# Fitting a minibinder to a carboxymuconolactone decarboxylase family protein

The target, a carboxymuconolactone decarboxylase family protein from Corynebacterium: MSSDSAVPAYRTTTQYKALVNMLKTVRAGIRDSGLDKSTAELMNLLSSSINGCEACWVTHAREARRVGVDEQKMQILQYMEPRAAIRHEVFSASEQAALYFAFAFTVPAEDLISEARREASRYFSSEQLTAMEWLTIAINSFNRITIAHEDDADA

The starting minibinder, 91 residues long: MRRRRRKRRKIREFLAKNMGRIAEFLKERVPGFFSPMRRIRANLAGSDPEEHFEAFARFALSLLTPEQREELERRLERYREEYRKLLESLE

Predicted starting complex, target first:
Amino acid sequence: MSSDSAVPAYRTTTQYKALVNMLKTVRAGIRDSGLDKSTAELMNLLSSSINGCEACWVTHAREARRVGVDEQKMQILQYMEPRAAIRHEVFSASEQAALYFAFAFTVPAEDLISEARREASRYFSSEQLTAMEWLTIAINSFNRITIAHEDDADA
Amino acid sequence: MRRRRRKRRKIREFLAKNMGRIAEFLKERVPGFFSPMRRIRANLAGSDPEEHFEAFARFALSLLTPEQREELERRLERYREEYRKLLESLE
Repeated sequence: MSSDSAVPAYRTTTQYKALVNMLKTVRAGIRDSGLDKSTAELMNLLSSSINGCEACWVTHAREARRVGVDEQKMQILQYMEPRAAIRHEVFSASEQAALYFAFAFTVPAEDLISEARREASRYFSSEQLTAMEWLTIAINSFNRITIAHEDDADA
Repeated sequence: MRRRRRKRRKIREFLAKNMGRIAEFLKERVPGFFSPMRRIRANLAGSDPEEHFEAFARFALSLLTPEQREELERRLERYREEYRKLLESLE
């Protein structure tokens, strides 16, 4: 009876639909800011790796490949500890700053967000920083709800 | 039909075991390496588990010194031989 096309119950809630609508505005903000789509997907991959959302990783790895992210960059994010991955030479300085920003918003600590924002401001406009902030908030939100229902095929 | 699904599951389990052995080798030798079994199994769930295993093996080799690379290459030869024997046993 069960098929892979069934929509899990948690995705039919008004709250989940509101989250999806928010994601649409996040995507528009990224587009309007001129933030590189490959940089955005690197941030999504890092946050998903930190949070351990396997389904989110698979989704964003597919998108990352579609927008041209190099396989070596993806492997570093996949198999290295986050702090080691962020500093890896495979990433440009601006990519490292974006990854650090995603890290800070995913695992915040004393002054970490302020420091990461300051570093990112060297490479990204204020409009791009706003887009990055909401992107990271969105991916963390989807990471959490997805993990909570990871084994839920029909609920 | 059930035989094919059991065969694929056994293949994925075997490849995950061998990726875990490679990950163990890397953990002792490569600062910052991190690959829990949950992630390994998720990566193998796709449509081409052998391709994924070999991509991981190539990535692992790229992180190592020449001496460490020689040792991992010897282990990979053994893992591939074990895999061939598994495939023969499933025919």

The site centres on target Tyr79, which the binder approaches with a loop (residues 32 to 35) and helices 2 and 3. The loop forms backbone hydrogen bonds with target Tyr79 and Glu81. Helix 2 also meets target Ser49, Gly52, Glu54 and Gln78, while helix 3 reaches target Gln75 and Ile76.

All structures and changes in binding described here are computed, not measured. Each mutant carries substitutions in the binder and is compared with its parent, the running best, which is initially the starting design.

## Helix 3 and the loop

What does p.Phe56Tyr do to predicted affinity, given that binder Phe56 rests against target Tyr79? Predicted affinity decreases. The mutant cannot be placed reliably on the target, so its contacts are unknown. The added hydroxyl may be costly to bury without a hydrogen-bond partner.

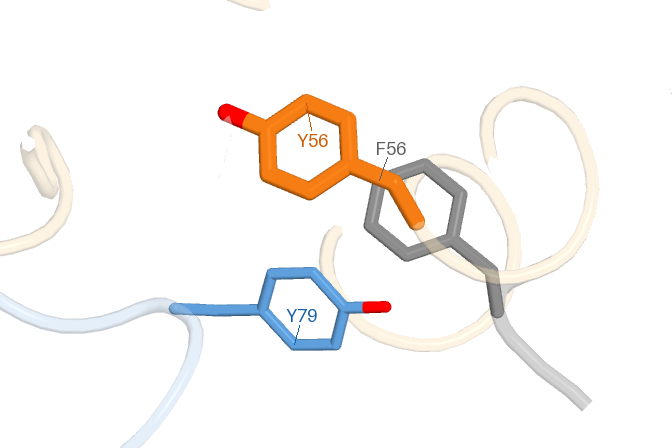
The p.Phe56Tyr substitution beside target Tyr79, with the old side chain gray, the new one orange and target residues blue, as in every close-up. In every panel, a dashed line is a polar contact in that particular model; the text follows the consensus of the predictions, so the two can differ.

Would p.Phe59Thr, replacing a ring that lies across target Gln75, Ile76 and Tyr79, be a gain or a loss? A predicted loss, with no dependable binding arrangement. Threonine is probably too short and polar to cover this surface.

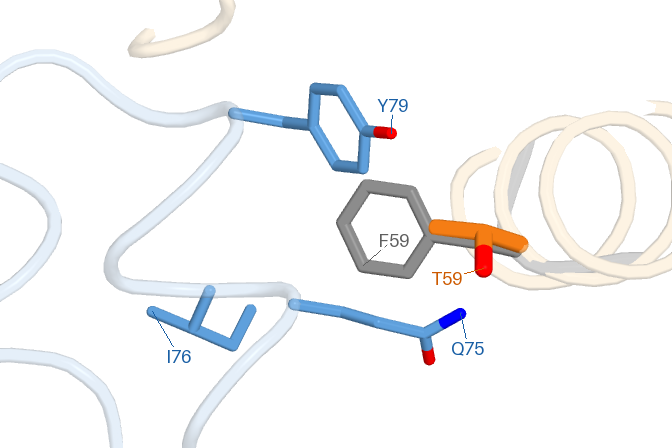
The p.Phe59Thr mutant laid onto the earlier pose, with target Gln75, Ile76 and Tyr79.

Is p.Phe34Gly + p.His52Lys + p.Ala55Glu expected to be a better binder than the running best? Binder Phe34 pairs its backbone with target Tyr79 and touches target Glu81, His52 has no stable contact, and the Ala55 backbone hydrogen-bonds to target Gln75. Yes, the mutant is predicted to bind better, and all three substitutions are carried forward. The binder shifts: Gly34 keeps the backbone bond, Lys52 stays unengaged, and Glu55 only grazes target Gln75. These contacts do not explain the gain, and no single substitution can be credited.

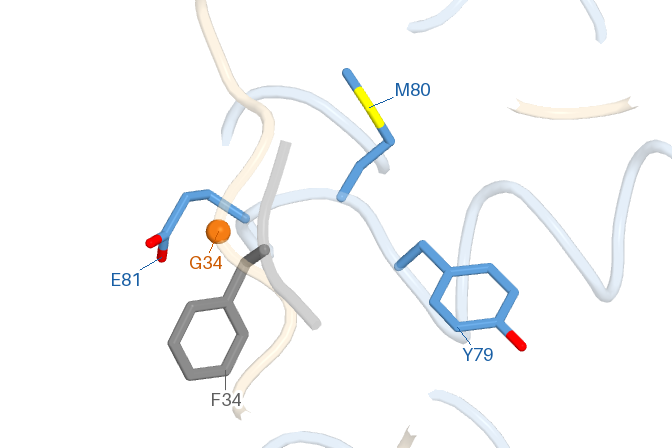
The p.Phe34Gly substitution with target Tyr79, Met80 and Glu81.

## The arginines of helix 2

Is predicted binding lost with p.Arg39Glu, which reverses a charge resting against target Ser49? No, predicted binding is about preserved, and the running best stands. Binder Glu39 makes no lasting contact, which suggests that the arginine contributes little here.

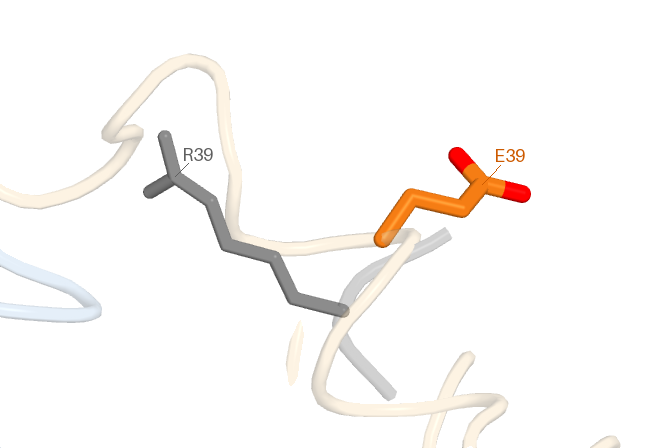
The p.Arg39Glu substitution, with the old binder laid onto the new pose and no target residue near enough to draw.

Is p.Phe33Met + p.Arg38Glu + p.Arg39Ser predicted to bind worse? Binder Phe33 touches target Tyr79, Arg38 meets target Glu54 and hydrogen-bonds to the target's Gly52 backbone, and Arg39 touches target Ser49. No, it is predicted to bind about equally and is not kept. Binder Met33 stays on target Tyr79, Glu38 disengages, and Ser39 meets target Gln78 and Tyr79. The arginines seem dispensable at this stage, although opposing effects could cancel.

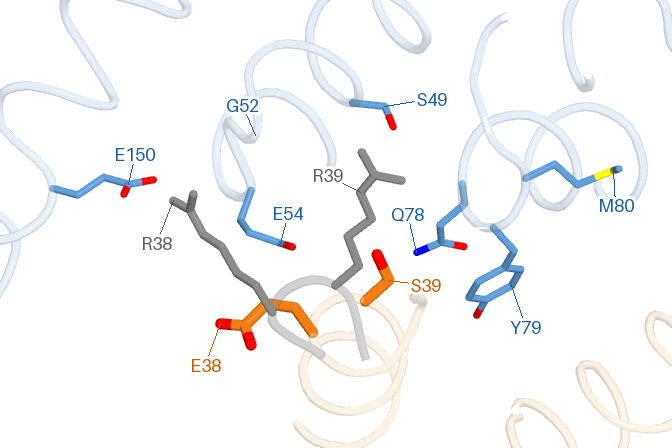
The p.Arg38Glu + p.Arg39Ser substitutions amid target residues including Ser49, Gly52, Glu54, Gln78 and Tyr79.

## Around target Tyr79 and Glu81

Does p.Gly32Tyr gain or lose computed affinity, where the glycine shares a backbone hydrogen bond with target Glu81? It loses a great deal of predicted affinity, and its placement becomes uncertain. The loop may need a backbone shape that glycine adopts easily, or may lack room for a ring.

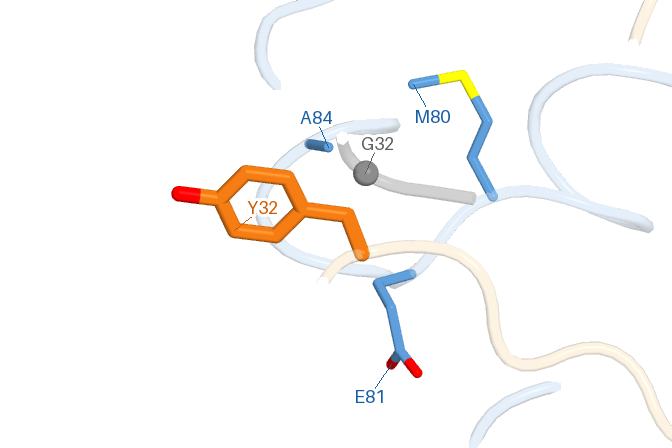
The p.Gly32Tyr substitution with target Met80, Glu81 and Ala84.

How does p.Gly34Arg affect modelled affinity, at a glycine whose backbone pairs with target Tyr79? There is no discernible predicted effect, so glycine stays. Binder Arg34 retains that bond, adds one to target Ser49, and lies against target Met80 and Glu81. The backbone bond, shared by phenylalanine, glycine and arginine here, may matter more than the side chain.

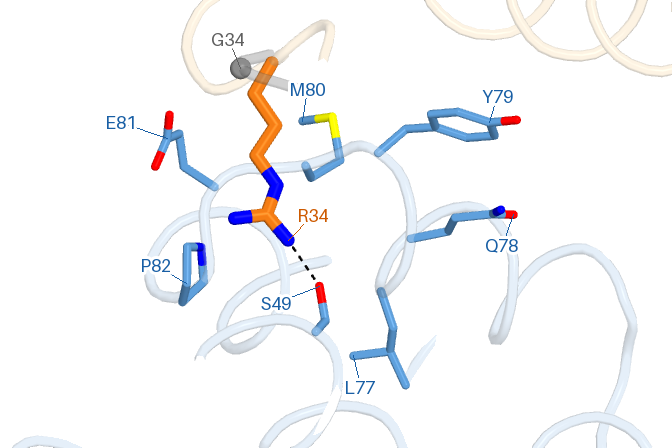
The p.Gly34Arg substitution with target Ser49 and the target stretch from Leu77 to Pro82.

Would p.Phe59Tyr be a gain or a loss for the ring that covers target Gln75, Ile76 and Tyr79? A large predicted loss, leaving no trustworthy pose to inspect. Together with the threonine result, this suggests that the patch prefers a large, wholly nonpolar side chain.

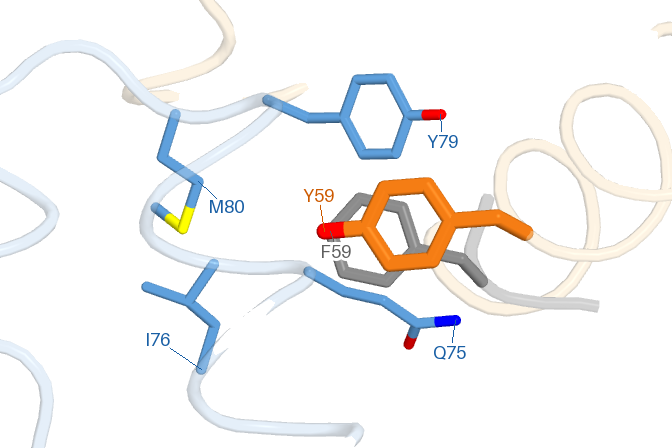
The p.Phe59Tyr substitution with target Gln75, Ile76, Tyr79 and Met80.

## The face of helix 2

Is p.Arg39Ile, replacing an arginine that touches only target Ser49, expected to make a better binder than the running best? Yes, a far better one by prediction, and it is carried forward. The binder repositions, with Ile39 nestled among target Ser49, Gly52, Cys53, Trp57 and Gln78 and its backbone hydrogen-bonded to that glutamine. Binder Ser35 gains hydrogen bonds to target Ser49 and the backbones of target Gln78 and Met80, while binder Asn43 loses one to target Tyr79. A compact, branched hydrophobe probably fills this hollow as arginine, glutamate and serine do not, helping the loop settle too.

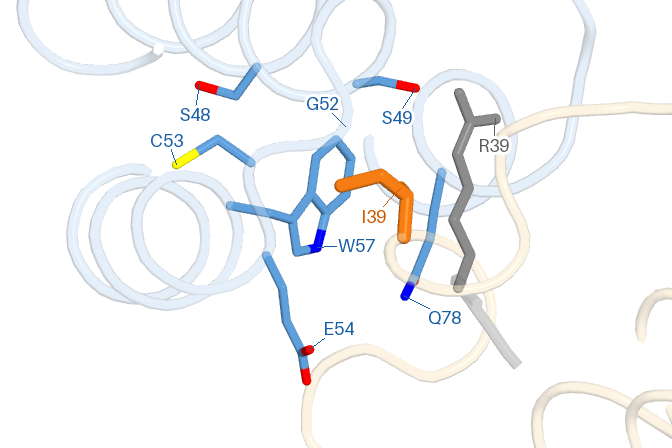
The p.Arg39Ile substitution amid target residues including Ser49, Gly52, Cys53, Trp57 and Gln78.

Is computed binding lost with p.Ala42Phe + p.Asn43Leu + p.Ala45Gly? Binder Ala42 now sits on target Trp57, Asn43 skims target Glu54, Val58 and Arg65, and binder Ala45 has no stable contact. Yes, predicted binding declines. Binder Phe42 meets target Glu54, Trp57 and Gln78, and Leu43 meets target Tyr79. However, the binder moves and its Ser35 loses hydrogen bonds to target Ser49, Gln78 and Tyr79. The extra bulk may unseat the loop.

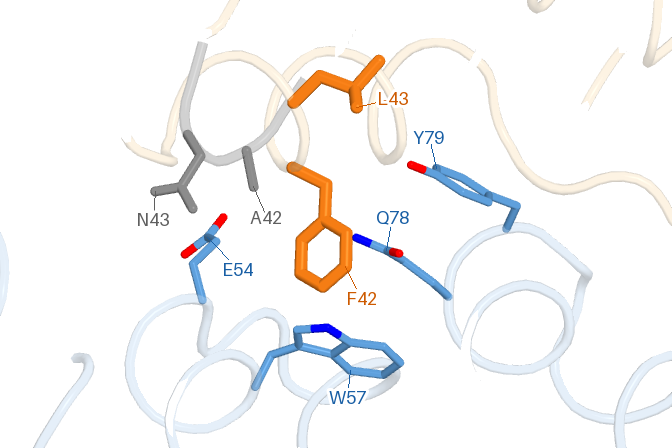
The p.Ala42Phe + p.Asn43Leu substitutions with target Glu54, Trp57, Gln78 and Tyr79, the old binder laid onto the new pose.

Is p.Ile11Leu + p.Ala42Phe + p.Ala45Gly expected to bind worse? Of the original residues, only Ala42 has a regular contact, with target Trp57. Yes, predicted binding is worse. Binder Phe42 spreads over target Ser49, Gly52, Glu54, Trp57 and Gln78, Gly45 brushes target Glu54, and Leu11 stays unengaged. Again the binder moves and its Ser35 loses bonds to target Ser49 and Gln78. The ring is a plausible cause, but both mutants with it also carry Gly45, which could destabilize the helix.

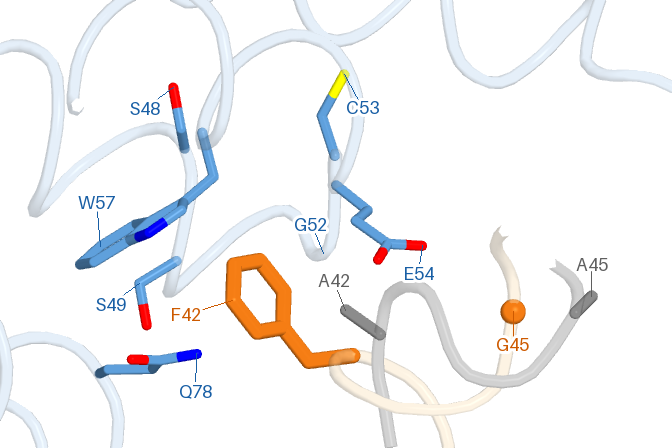
The p.Ala42Phe + p.Ala45Gly substitutions near target Ser49, Glu54, Trp57 and Gln78, the old binder laid onto the new pose.

## Along helices 2 and 3

Does p.Leu63Met gain or lose modelled affinity, where the leucine just reaches target Met80? Neither: predicted affinity is essentially unchanged, and leucine stays. Binder Met63 settles against target Met80, but binder Phe59 lets go of target Gln75 and Ile76, so one contact may simply be traded for others.

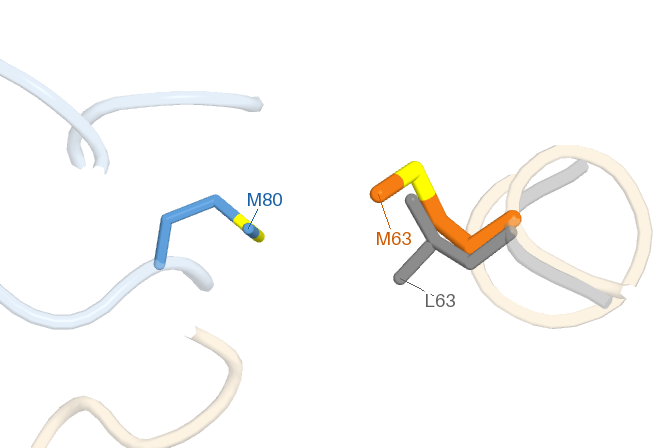
The p.Leu63Met substitution beside target Met80.

What is the effect of p.Gly32Asp + p.Lys52Arg + p.Glu55Lys? Binder Gly32 pairs with the backbone of target Glu81. In the current pose, binder Lys52 hydrogen-bonds to target Gln78 and Tyr79, and binder Glu55 to target Gln75 and Tyr79, close to the like-charged target Glu71. Predicted affinity decreases sharply, and no reliable pose emerges. Any relief of charge repulsion is evidently outweighed. Losing Gly32 is a plausible cause, given the tyrosine result there, but is not isolated.

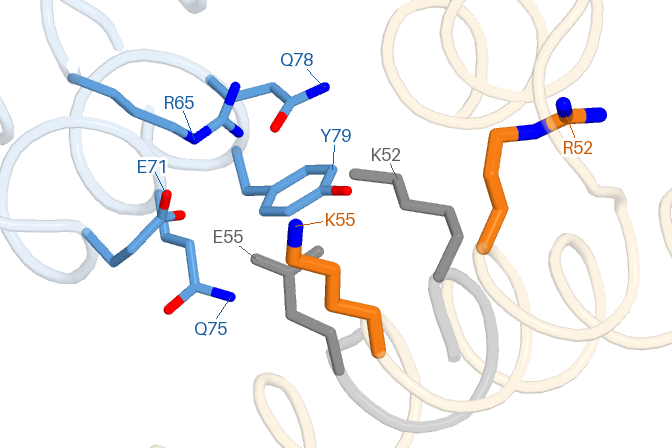
The p.Lys52Arg + p.Glu55Lys substitutions with target Arg65, Glu71, Gln75, Gln78 and Tyr79.

Would p.Ile39Leu + p.Ile40Leu + p.Ala42Ile be a gain or a loss? Binder Ile39 fills its hollow, Ile40 touches target Tyr79 and bonds through its backbone to target Gln78, and Ala42 meets target Trp57. The prediction is a large loss. Binder Leu39 misses target Gly52 and Cys53, Leu40 loses the backbone bond, and Ile42 adds contact with target Glu54. Binder Ser35 also loses bonds to target Ser49 and Met80. All three positions remain hydrophobic, so shape probably matters, though the blame cannot be apportioned.

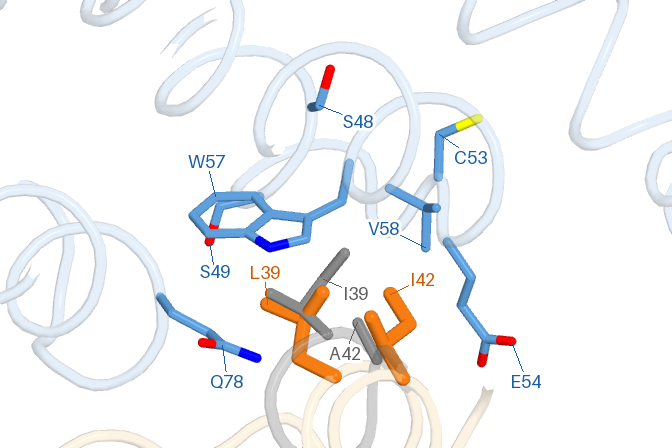
The p.Ile39Leu + p.Ala42Ile substitutions amid target residues including Ser49, Cys53, Glu54, Trp57 and Gln78.

Is p.Ile40Val + p.Arg41Asn + p.Glu55Lys expected to be a better binder than the running best? Binder Ile40 engages target Gln78 and Tyr79, Arg41 grazes target Glu54, and Glu55 hydrogen-bonds to target Gln75 and Tyr79. No, it is predicted to be far poorer. Binder Val40 and Asn41 hold no contact, Lys55 only brushes target Gln75, and binder Ala42 leaves target Trp57. Thinner packing around target Tyr79 may contribute, as may the lysine at 55, though neither is tested alone.

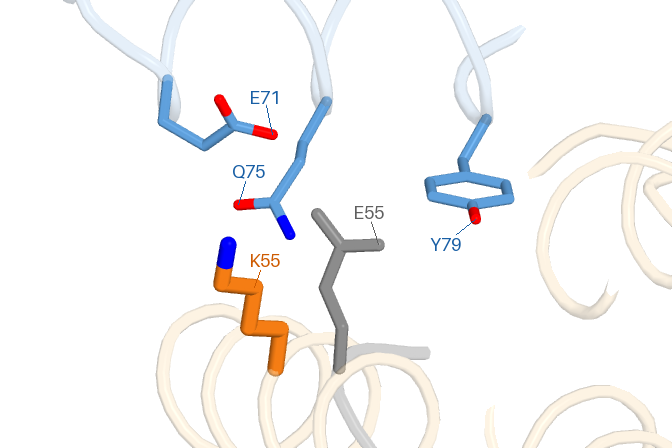
The p.Glu55Lys substitution with target Glu71, Gln75 and Tyr79.

Is modelled binding lost with p.Ala57Val, at a helix 3 position with no lasting target contact? No, predicted binding improves, and this becomes the running best. Val57 does not engage the target either. Elsewhere, binder Gly34 gains a backbone bond with target Glu81, Pro36 meets target Gly52, and Asn43 bonds to target Gln78, while binder Ser35, Ile40 and Lys52 each give up a hydrogen bond. The effect seems indirect, perhaps arising from altered packing within the binder.

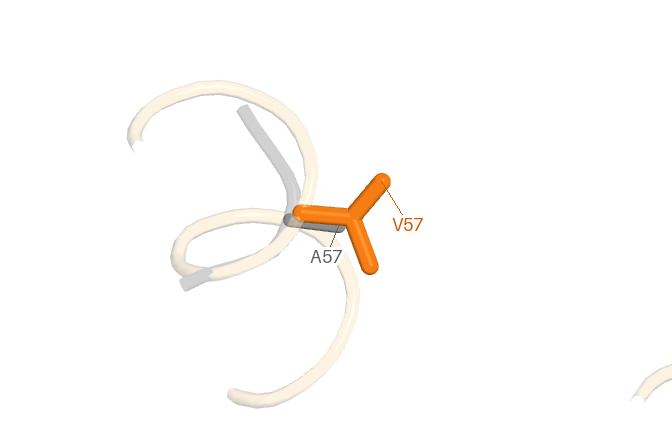
The p.Ala57Val substitution, with no target residue near enough to draw.

## The loop's aromatic ring

Is p.Phe33Leu, which replaces a ring lying against target Tyr79, predicted to bind worse? Yes, far worse by prediction. Leu33 still touches that tyrosine, but the binder shifts. Its Gly34 loses the bond with target Glu81, and its Ser35 those with target Ser49 and Gln78. The ring probably holds the loop in register.

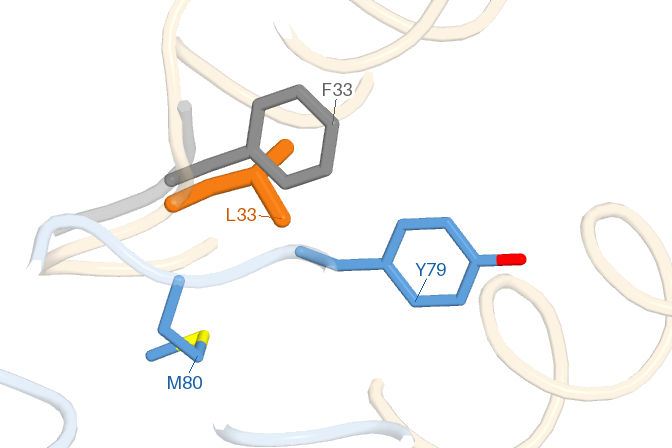
The p.Phe33Leu substitution with target Tyr79 and Met80.

Does p.Phe33Met, at the same contact with target Tyr79, gain or lose computed affinity? It loses much of its predicted affinity. Met33 keeps the contact, yet the binder moves and the same loop bonds break. Methionine is tolerated in the earlier mutant alongside p.Arg38Glu + p.Arg39Ser, so the ring may become important only once this hydrogen-bond network exists.

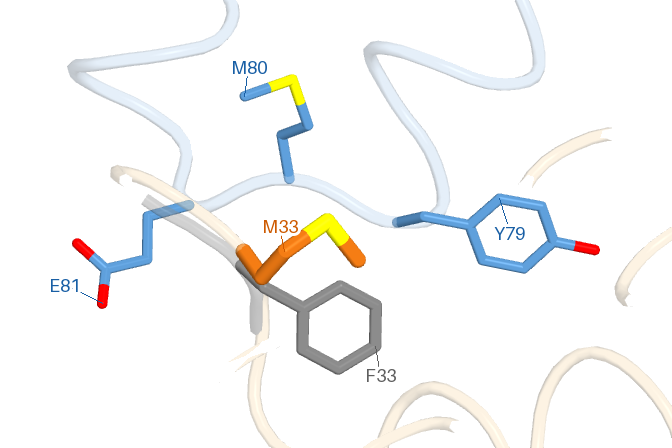
The p.Phe33Met substitution with target Tyr79, Met80 and Glu81.

## The whole interface

The best design overall is p.Phe34Gly + p.Arg39Ile + p.His52Lys + p.Ala55Glu + p.Ala57Val. It is predicted to bind far better than the start, with a confidently modelled interface.

Its sequence: MRRRRRKRRKIREFLAKNMGRIAEFLKERVPGFGSPMRIIRANLAGSDPEEKFEEFVRFALSLLTPEQREELERRLERYREEYRKLLESLE

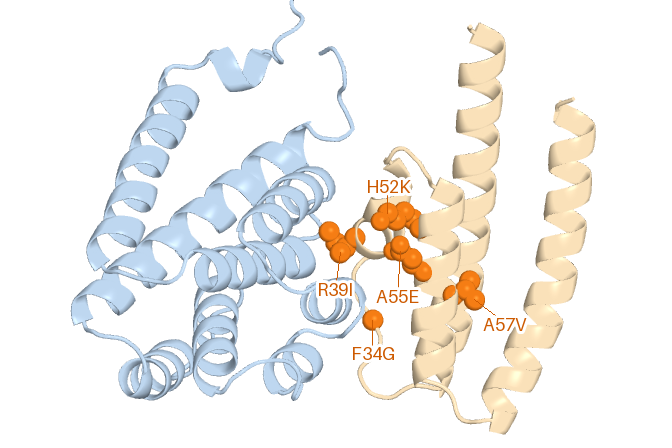
The final complex, with the target pale blue, the binder pale orange and side chains that differ from the start as orange spheres.

The predictions favor a binder that surrounds target Tyr79 with nonpolar side chains: phenylalanines at 33, 56 and 59, accompanied by Ile40. At binder position 39 they favor isoleucine, fitted among target Ser49, Gly52, Trp57 and Gln78, with the small Ala42 beside it. In the loop they favor Gly32, backbone pairing with target Tyr79 and Glu81, and a Ser35 placed to hydrogen-bond with target Ser49 and the backbones of target Gln78 and Met80. Valine at binder position 57 is favored without touching the target, while positions 34 and 63 allow some variation.

The predictions disfavor hydroxyl-bearing replacements at binder positions 56 and 59, the tested side chains at 32, and leucine or methionine at 33 once the loop is seated. Bulk at 42 and lysine at 55 also deserve caution, though both appear only in combinations. Above all, the predictions argue against adding contacts at the cost of the loop's hydrogen bonds.